# Designing a minibinder against L-rhamnose mutarotase

A tryptophan, with its broad aromatic ring, is the landmark of this site on bacterial L-rhamnose mutarotase. It lies in a short loop, near helices bearing charged side chains. The binder is a 66-residue miniprotein. All structures and binding effects described here are model predictions, not experimental findings.

Target sequence: MKSMSPVGSVLKLRPNCYEEYKRRHDGLWPELADLMRENGINMVIYRFEDFIFCYGTAPSDEMWERVNRHSISQRWNEYMKDVLETDKEGKLIVHRLNQAFCFGDFP

Starting binder sequence: VDYRELSREQKRELLSLAMAELAQRGGDASDPENRQIYARINHLQYLLVEAGDEEADRAVRAFFAQ

Backbone model:
């Protein structure tokens, strides 16, 4: 069985920003989509109220690092700051989740 | 096409054309062809905003707010 590197996270939308958030994902930048595909990223995002729950997997932590360091990912994060909450220093607030339970073939 | 190599005026023209195309087609993001137009609009918006074009940002937001 091939080892996969899962990441679970939660972000919070700014007030009334879900439709804009969804639009931006429905029309994901081609360069970002290519980067994710080339590095084997799978990702699903769910919404509850103003919370955005993301679960993603990559073939390894190295693949996550490669994607996360890429300039297009950094630009995507800058782009998303006006629809997602940021801290006092203007960084996106990302809550990394601990995996409480896993059943089946999920890593 | 690499939009970063285009002039600001060329990017604005492409953005206007993409918004007009989407308006003419109607529909929403459930249509894969509409999602491709969304991607062009979103990418051009980002690049124009990165270059300080706040008018382009407002135009895109107004277009989608209907």
């Amino acid at each position: 069985m091939k080892s996969m590197s899962p990441v679970g996270s939660v972000l919070k939308l700014r007030p009334n920003c879900y439709e804009e958030y969804k639009r931006r994902h429905d029309g994901l930048w081609p360069e970002l989509a290519d980067l994710m595909r080339e590095n084997g990223i799978n990702m699903v995002i769910y919404r509850f109220e103003d919370f955005i729950f993301c679960y993603g997997t990559a073939p390894s932590d190295e693949m996550w690092e490669r994607v996360n360091r890429h300039s297009i990912s950094q630009r995507w994060n800058e782009y998303m700051k006006d629809v997602l909450e940021t801290d006092k220093e203007g960084k996106l607030i990302v809550h990394r989740l601990n995996q409480a339970f896993c059943f089946g073939d999920f890593p | 096409v690499d939009y970063r190599e285009l002039s600001r005026e060329q990017k604005r023209e492409l953005l206007s054309l993409a918004m007009a195309e989407l308006a003419q087609r109607g529909g929403d993001a459930s249509d894969p062809e509409n999602r491709q137009i969304y991607a062009r609009i979103n990418h051009l918006q980002y690049l124009l905003v990165e270059a300080g074009d706040e008018e382009a940002d407002r135009a895109v937001r107004a277009f989608f707010a209907q």

The starting binder cannot be placed on the target with confidence. Each step edits the parent sequence, meaning the best binder so far, and is compared with it. Edits always refer to binder residues.

## Step 1. R4→Q + A39→G

With R4→Q + A39→G, the predicted interface is likely better than that of the parent sequence. A defined pose emerges, in which Q4, in a binder loop, packs against and hydrogen-bonds to target R75. G39, in the binder's second helix, lightly brushes the target loop from G27 to P30. Removing a methyl group may let the helix approach that loop, but the edits cannot be credited separately. Both are carried forward.

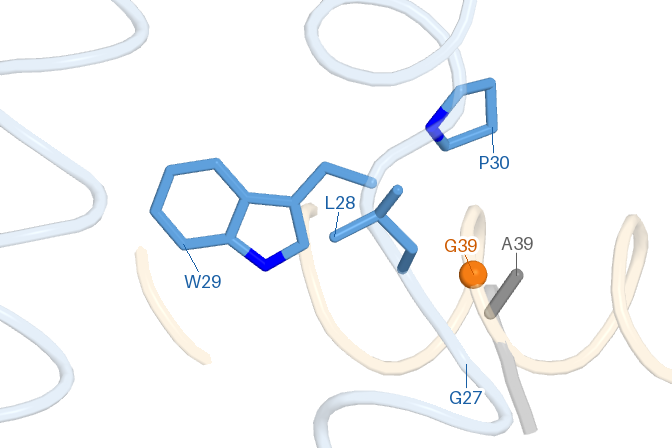
A39→G beside target G27, L28, W29 and P30, with the old side chain in gray, the new in orange and target residues in blue. Throughout, dashed lines are the polar contacts of just the one model drawn; the description keeps to bonds found in a majority of the models.

## Step 2. N42→A + H43→A

Relative to the parent sequence, N42→A + H43→A is predicted to make a much poorer binder. In the parent's second helix, N42 hydrogen-bonds to target R23 and the backbone of target G27, while H43 rests against target W29. Alanine supplies neither an amide nor a ring, which may explain why the pose becomes uncertain.

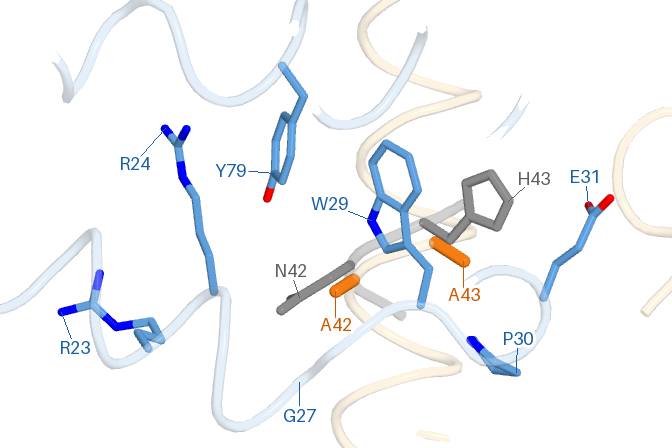
N42→A + H43→A near target R23, G27 and W29.

## Step 3. Q36→E + Y46→R

In the model, Q36→E + Y46→R appears to compromise binding severely, leaving no reliable placement. Both sit in the second helix, where Q36 only grazes target P30 but Y46 packs against target W29 and Y79. Replacing a ring among aromatic neighbors with a flexible, charged chain is the likelier cause, though not an isolated one.

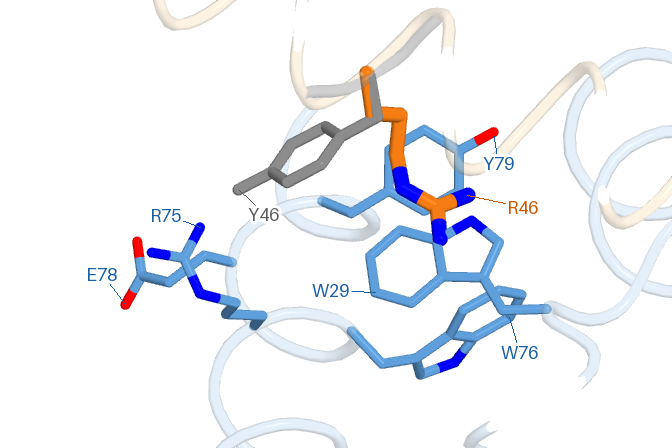
Y46→R, laid onto the parent's pose, near target W29, R75 and Y79.

## Step 4. R35→M + N42→I

The modelled interface for R35→M + N42→I is likely far worse than the parent's, and the pose is unresolved. R35, early in the second helix, lies against target D26, and methionine removes its positive charge. Isoleucine cannot reproduce the side-chain hydrogen bonds of N42. Either loss could be responsible.

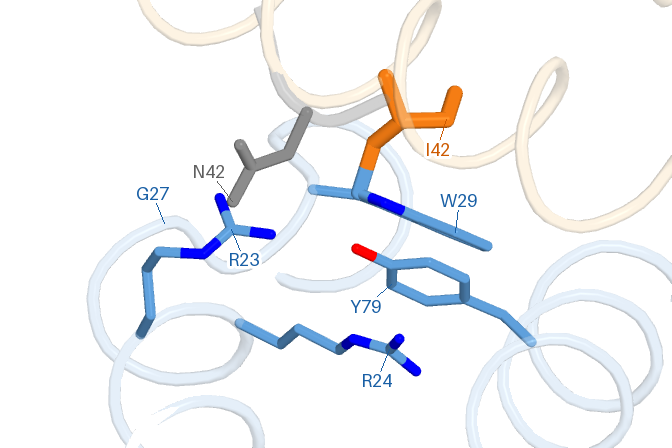
N42→I near target R23, G27 and W29.

## Step 5. Y46→V

Compared with the parent, Y46→V gives a far weaker predicted binder, with no dependable pose. This single edit isolates the tyrosine. Valine is hydrophobic but short, and probably cannot cover target W29 and Y79 as the ring does. Its branching near the backbone also suits a helix poorly.

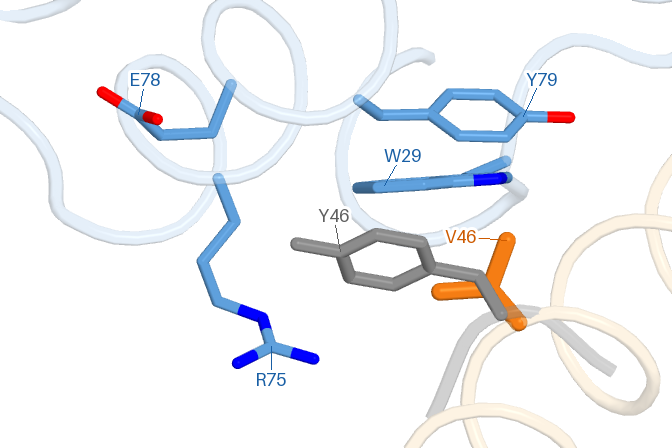
Y46→V near target W29 and Y79.

## Step 6. R35→K + H43→S

By the calculation, R35→K + H43→S appears to weaken binding, and the binder's placement becomes doubtful. Lysine keeps a positive charge for target D26, while serine gives up the ring that meets target W29. The retained charge might explain a milder decline than in step 4, but the accompanying edits differ too.

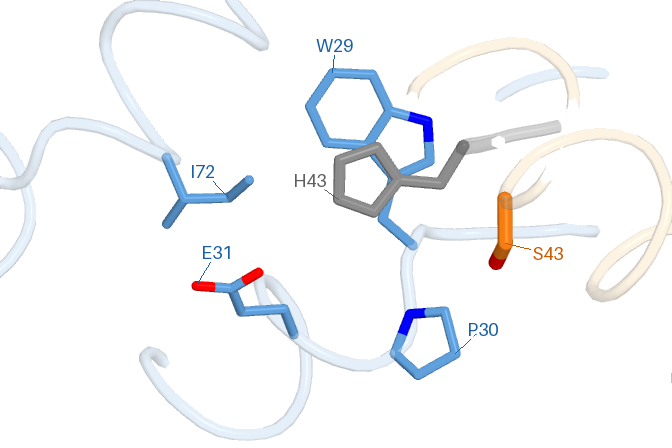
H43→S near target W29, P30 and E31.

## Step 7. R40→L

The predicted interface for R40→L is likely worse than the parent's, and no clear pose remains. R40, in the second helix, packs against target P30. Leucine might seem a natural partner for proline, but may lack the reach or polarity needed here. The contact alone does not explain the decline.

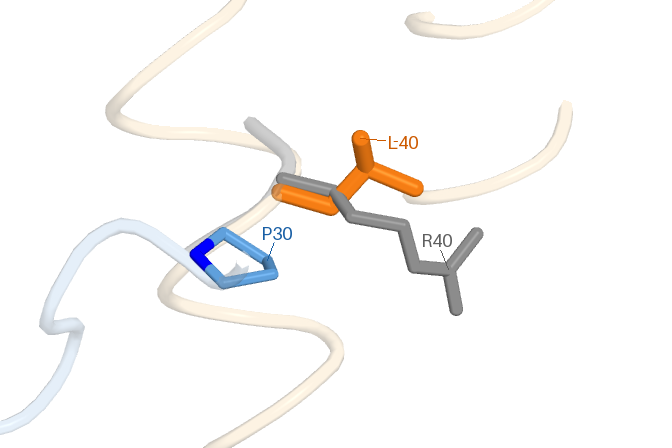
R40→L beside target P30.

## Step 8. Y46→H + E50→A

Against the parent, Y46→H + E50→A is expected to make a much poorer binder, whose orientation is unsettled. Histidine offers target W29 and Y79 a smaller, more polar ring. One helical turn along, alanine removes the salt bridge between binder E50 and target R75. The cost cannot be divided between the edits.

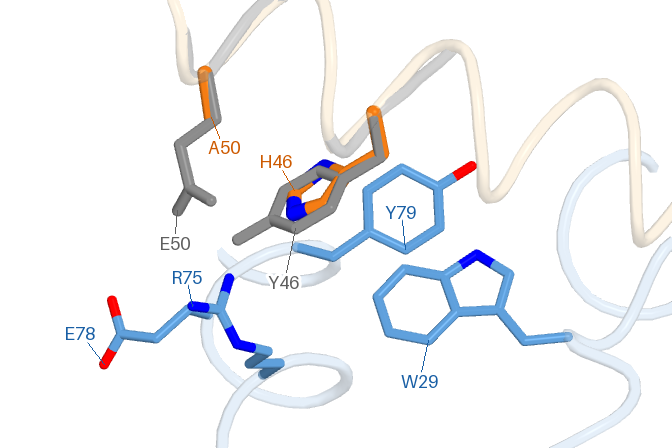
Y46→H + E50→A, laid onto the parent's pose, near target W29, R75 and Y79.

## Step 9. G39→I + N42→E

In the prediction, G39→I + N42→E appears to damage binding badly, and the pose is lost. Isoleucine adds bulk where G39 skims the target loop. Glutamate could attract target R23, but it is longer than asparagine and cannot donate a hydrogen bond to the backbone of target G27. Crowding and mismatched bonding are both plausible.

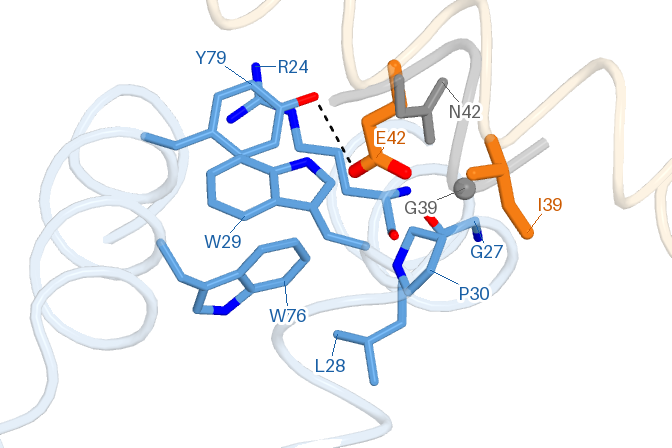
G39→I + N42→E near target G27, L28, W29 and P30.

## Step 10. G39→R + H43→E

For G39→R + H43→E, the computed interface is likely far worse than the parent's, with no trustworthy placement. Arginine may crowd the target loop that glycine just clears. Glutamate replaces the ring against target W29 with a negative charge, which target E31 might also repel.

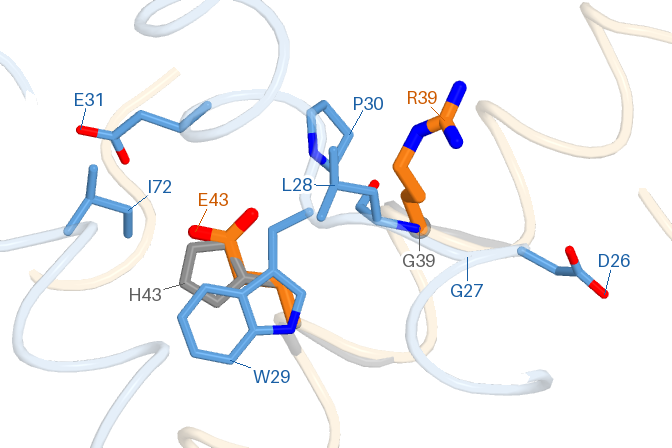
G39→R + H43→E, laid onto the parent's pose, near target G27, W29, P30 and E31.

## Step 11. R35→Y + H43→I

Relative to the parent, R35→Y + H43→I makes a much weaker binder in the model, and its position is unclear. Tyrosine offers target D26 no positive charge, and isoleucine offers target W29 no flat ring. Their hydrophobic bulk apparently does not make up for what is removed.

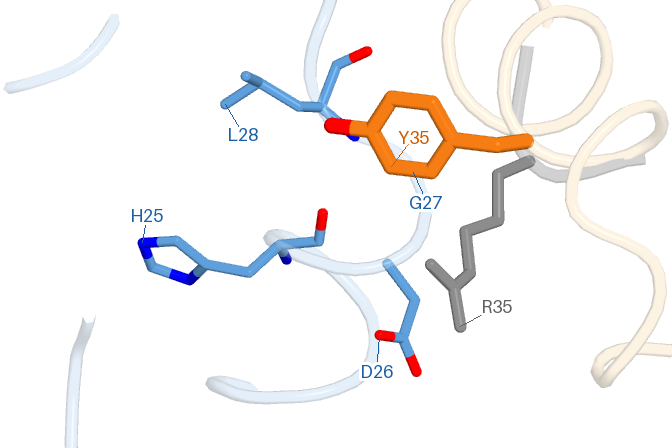
R35→Y, laid onto the parent's pose, near target D26 and G27.

## Step 12. R35→M

According to the model, R35→M appears to compromise binding severely, again without a settled pose. Methionine is long and flexible like arginine but neutral, suggesting that charge near target D26 matters. Because this edit is so costly alone, step 4 says little about N42→I.

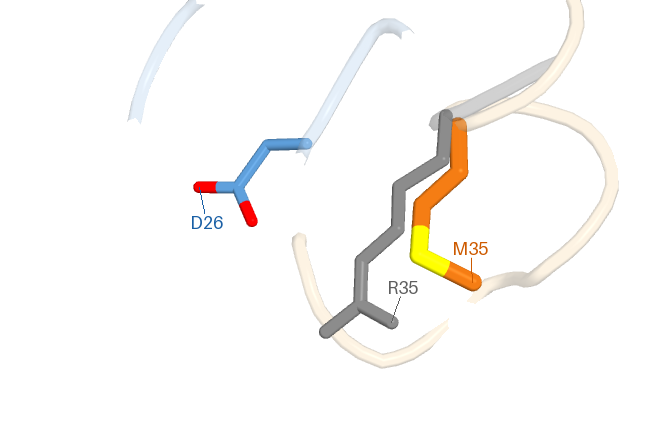
R35→M beside target D26.

## Step 13. Y38→R

With Y38→R, the predicted interface is likely far better than the parent's. Y38, in the second helix, makes only glancing contact with target G27. R38 instead packs against target D26, and binder R35 loses that contact. Arginine may approach the acidic residue more favorably from here, although no salt bridge is evident. The edit is carried forward.

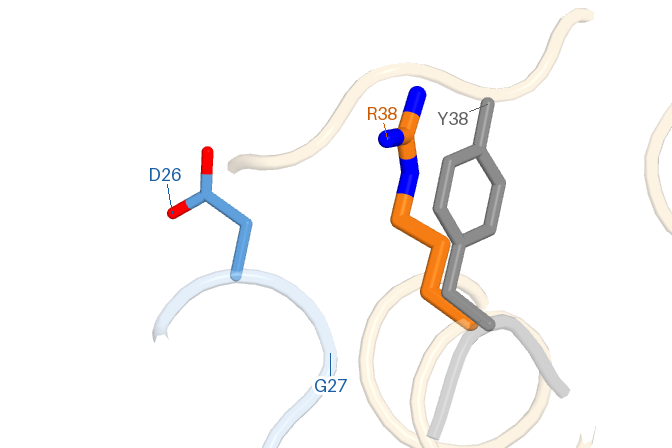
Y38→R near target D26 and G27.

## Step 14. Q4→N

Compared with the new parent, Q4→N is predicted to give an equivalent binder. In this pose, Q4 only grazes target R75, as does the shorter asparagine. There seems to be little contact to lose, and the parent keeps Q4.

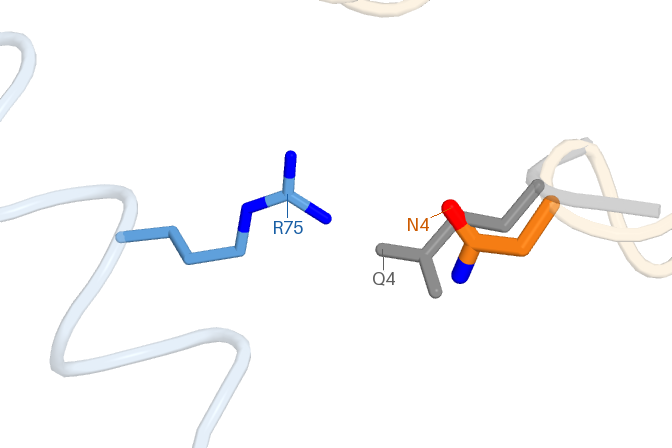
Q4→N beside target R75.

## Step 15. Q4→L

In the calculation, Q4→L appears to be neutral for binding. Leucine, like glutamine, has only marginal contact with target R75. Its inability to hydrogen-bond makes little difference, suggesting that the amide contributes little in this pose. Q4 stays.

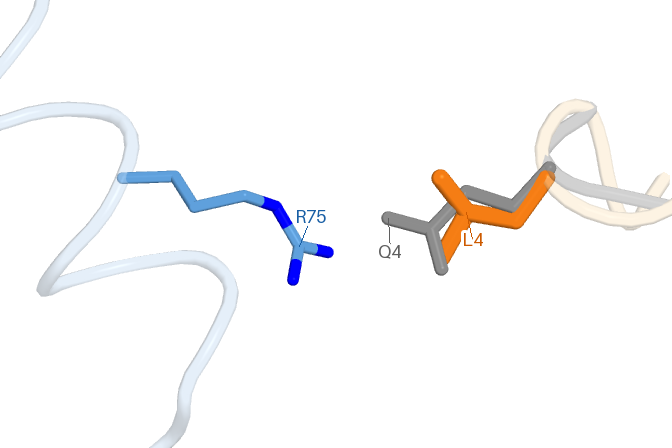
Q4→L beside target R75.

## Step 16. Q4→R + F64→Y

The modelled interface for Q4→R + F64→Y is likely better than the parent's. The restored R4 forms a salt bridge with target E31, though it also sits near the like charge of target R75. In the binder's third helix, Y64 packs against target R23, which F64 scarcely reaches. Either new contact may account for the gain, and both edits are carried forward.

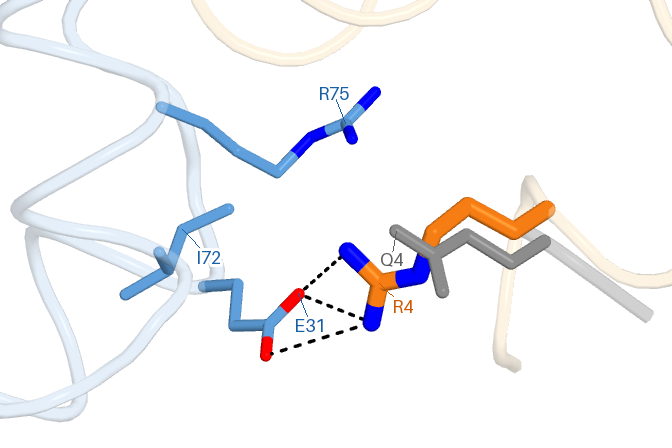
Q4→R near target E31, I72 and R75.

## Step 17. R4→H + G39→N

Relative to the parent, R4→H + G39→N is expected to make a far poorer binder, with no convincing pose. Histidine is shorter and mostly uncharged, so it is unlikely to keep the salt bridge to target E31. Since the uncharged Q4 supports a defined pose, crowding of the target loop by N39 is the stronger suspect, though unproven.

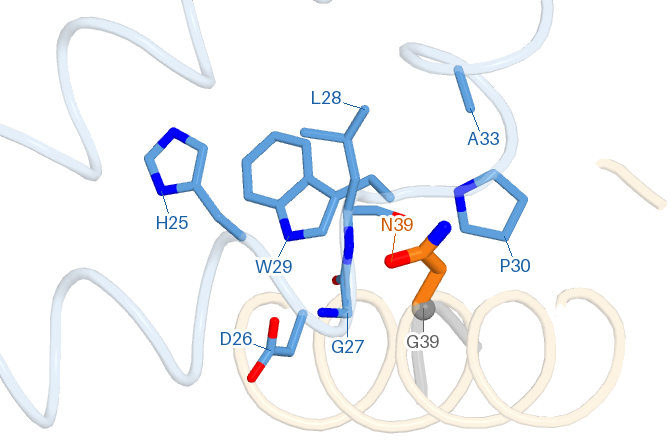
G39→N, laid onto the parent's pose, near target G27, L28, W29 and P30.

## Step 18. N42→G

In the model, N42→G appears to weaken binding greatly. N42 hydrogen-bonds to target R23 and to the backbones of target R23 and G27, and packs against G27. Glycine merely brushes target W29 and Y79. The salt bridges from binder R4 and E50 also disappear, while binder R4 moves against target R75 and binder R61 nears the like-charged target R24. These wider changes suggest that N42 positions the whole binder.

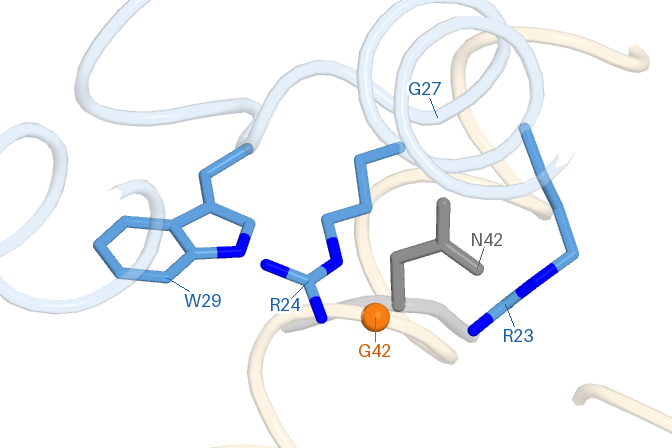
N42→G near target R23, G27 and W29.

## Step 19. R38→I

For R38→I, the predicted interface is likely far worse than the parent's. I38 packs against target G27 instead of D26, and binder R35 resumes contact with D26. Binder N42 loses its packing and backbone hydrogen bond to target G27. Isoleucine thus seems both to remove a useful charge and to disturb a neighboring anchor.

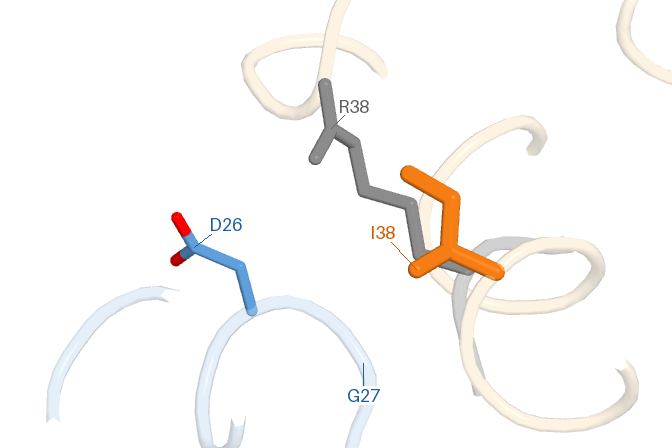
R38→I near target D26 and G27.

## The resulting binder

The best design overall comes from step 16. It differs from the start by Y38→R + A39→G + F64→Y, and its predicted interface is confident and far better.

Final binder sequence: VDYRELSREQKRELLSLAMAELAQRGGDASDPENRQIRGRINHLQYLLVEAGDEEADRAVRAFYAQ

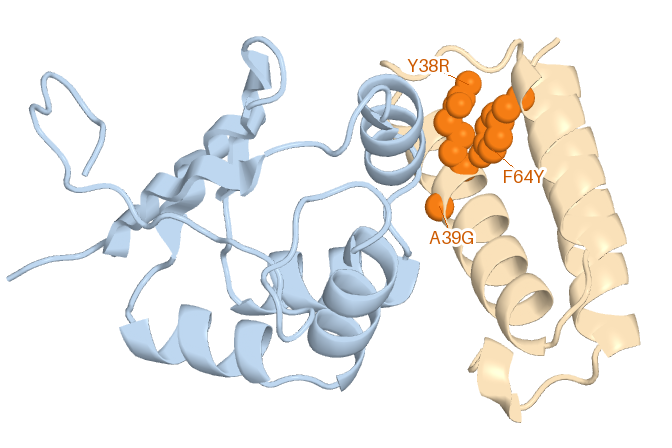
The final complex, with the target in pale blue, the binder in pale orange and side chains that differ from the start as orange spheres.

## What the target wants

The predictions favor a helix laid along the target loop around W29. Single edits give the firmest support to three binder positions: arginine at 38 against target D26, asparagine at 42 bonding to target R23 and G27, and tyrosine at 46 against target W29 and Y79. Paired edits also favor glycine at 39, histidine at 43 against target W29, and glutamate at 50 opposite target R75.

At the edges, the model favors binder R4 reaching target E31 together with binder Y64 against target R23. Binder Q45 hydrogen-bonds to target R23 and binder A29 packs against target D26, but neither is tested.

The predictions argue against bulk at binder position 39, loss of the amide at 42, and smaller or charged replacements for the rings at 43 and 46. They also discourage replacing the binder's arginines at 35, 38 and 40 with hydrophobic residues, although 35 and 40 are tested only before R38 is in place.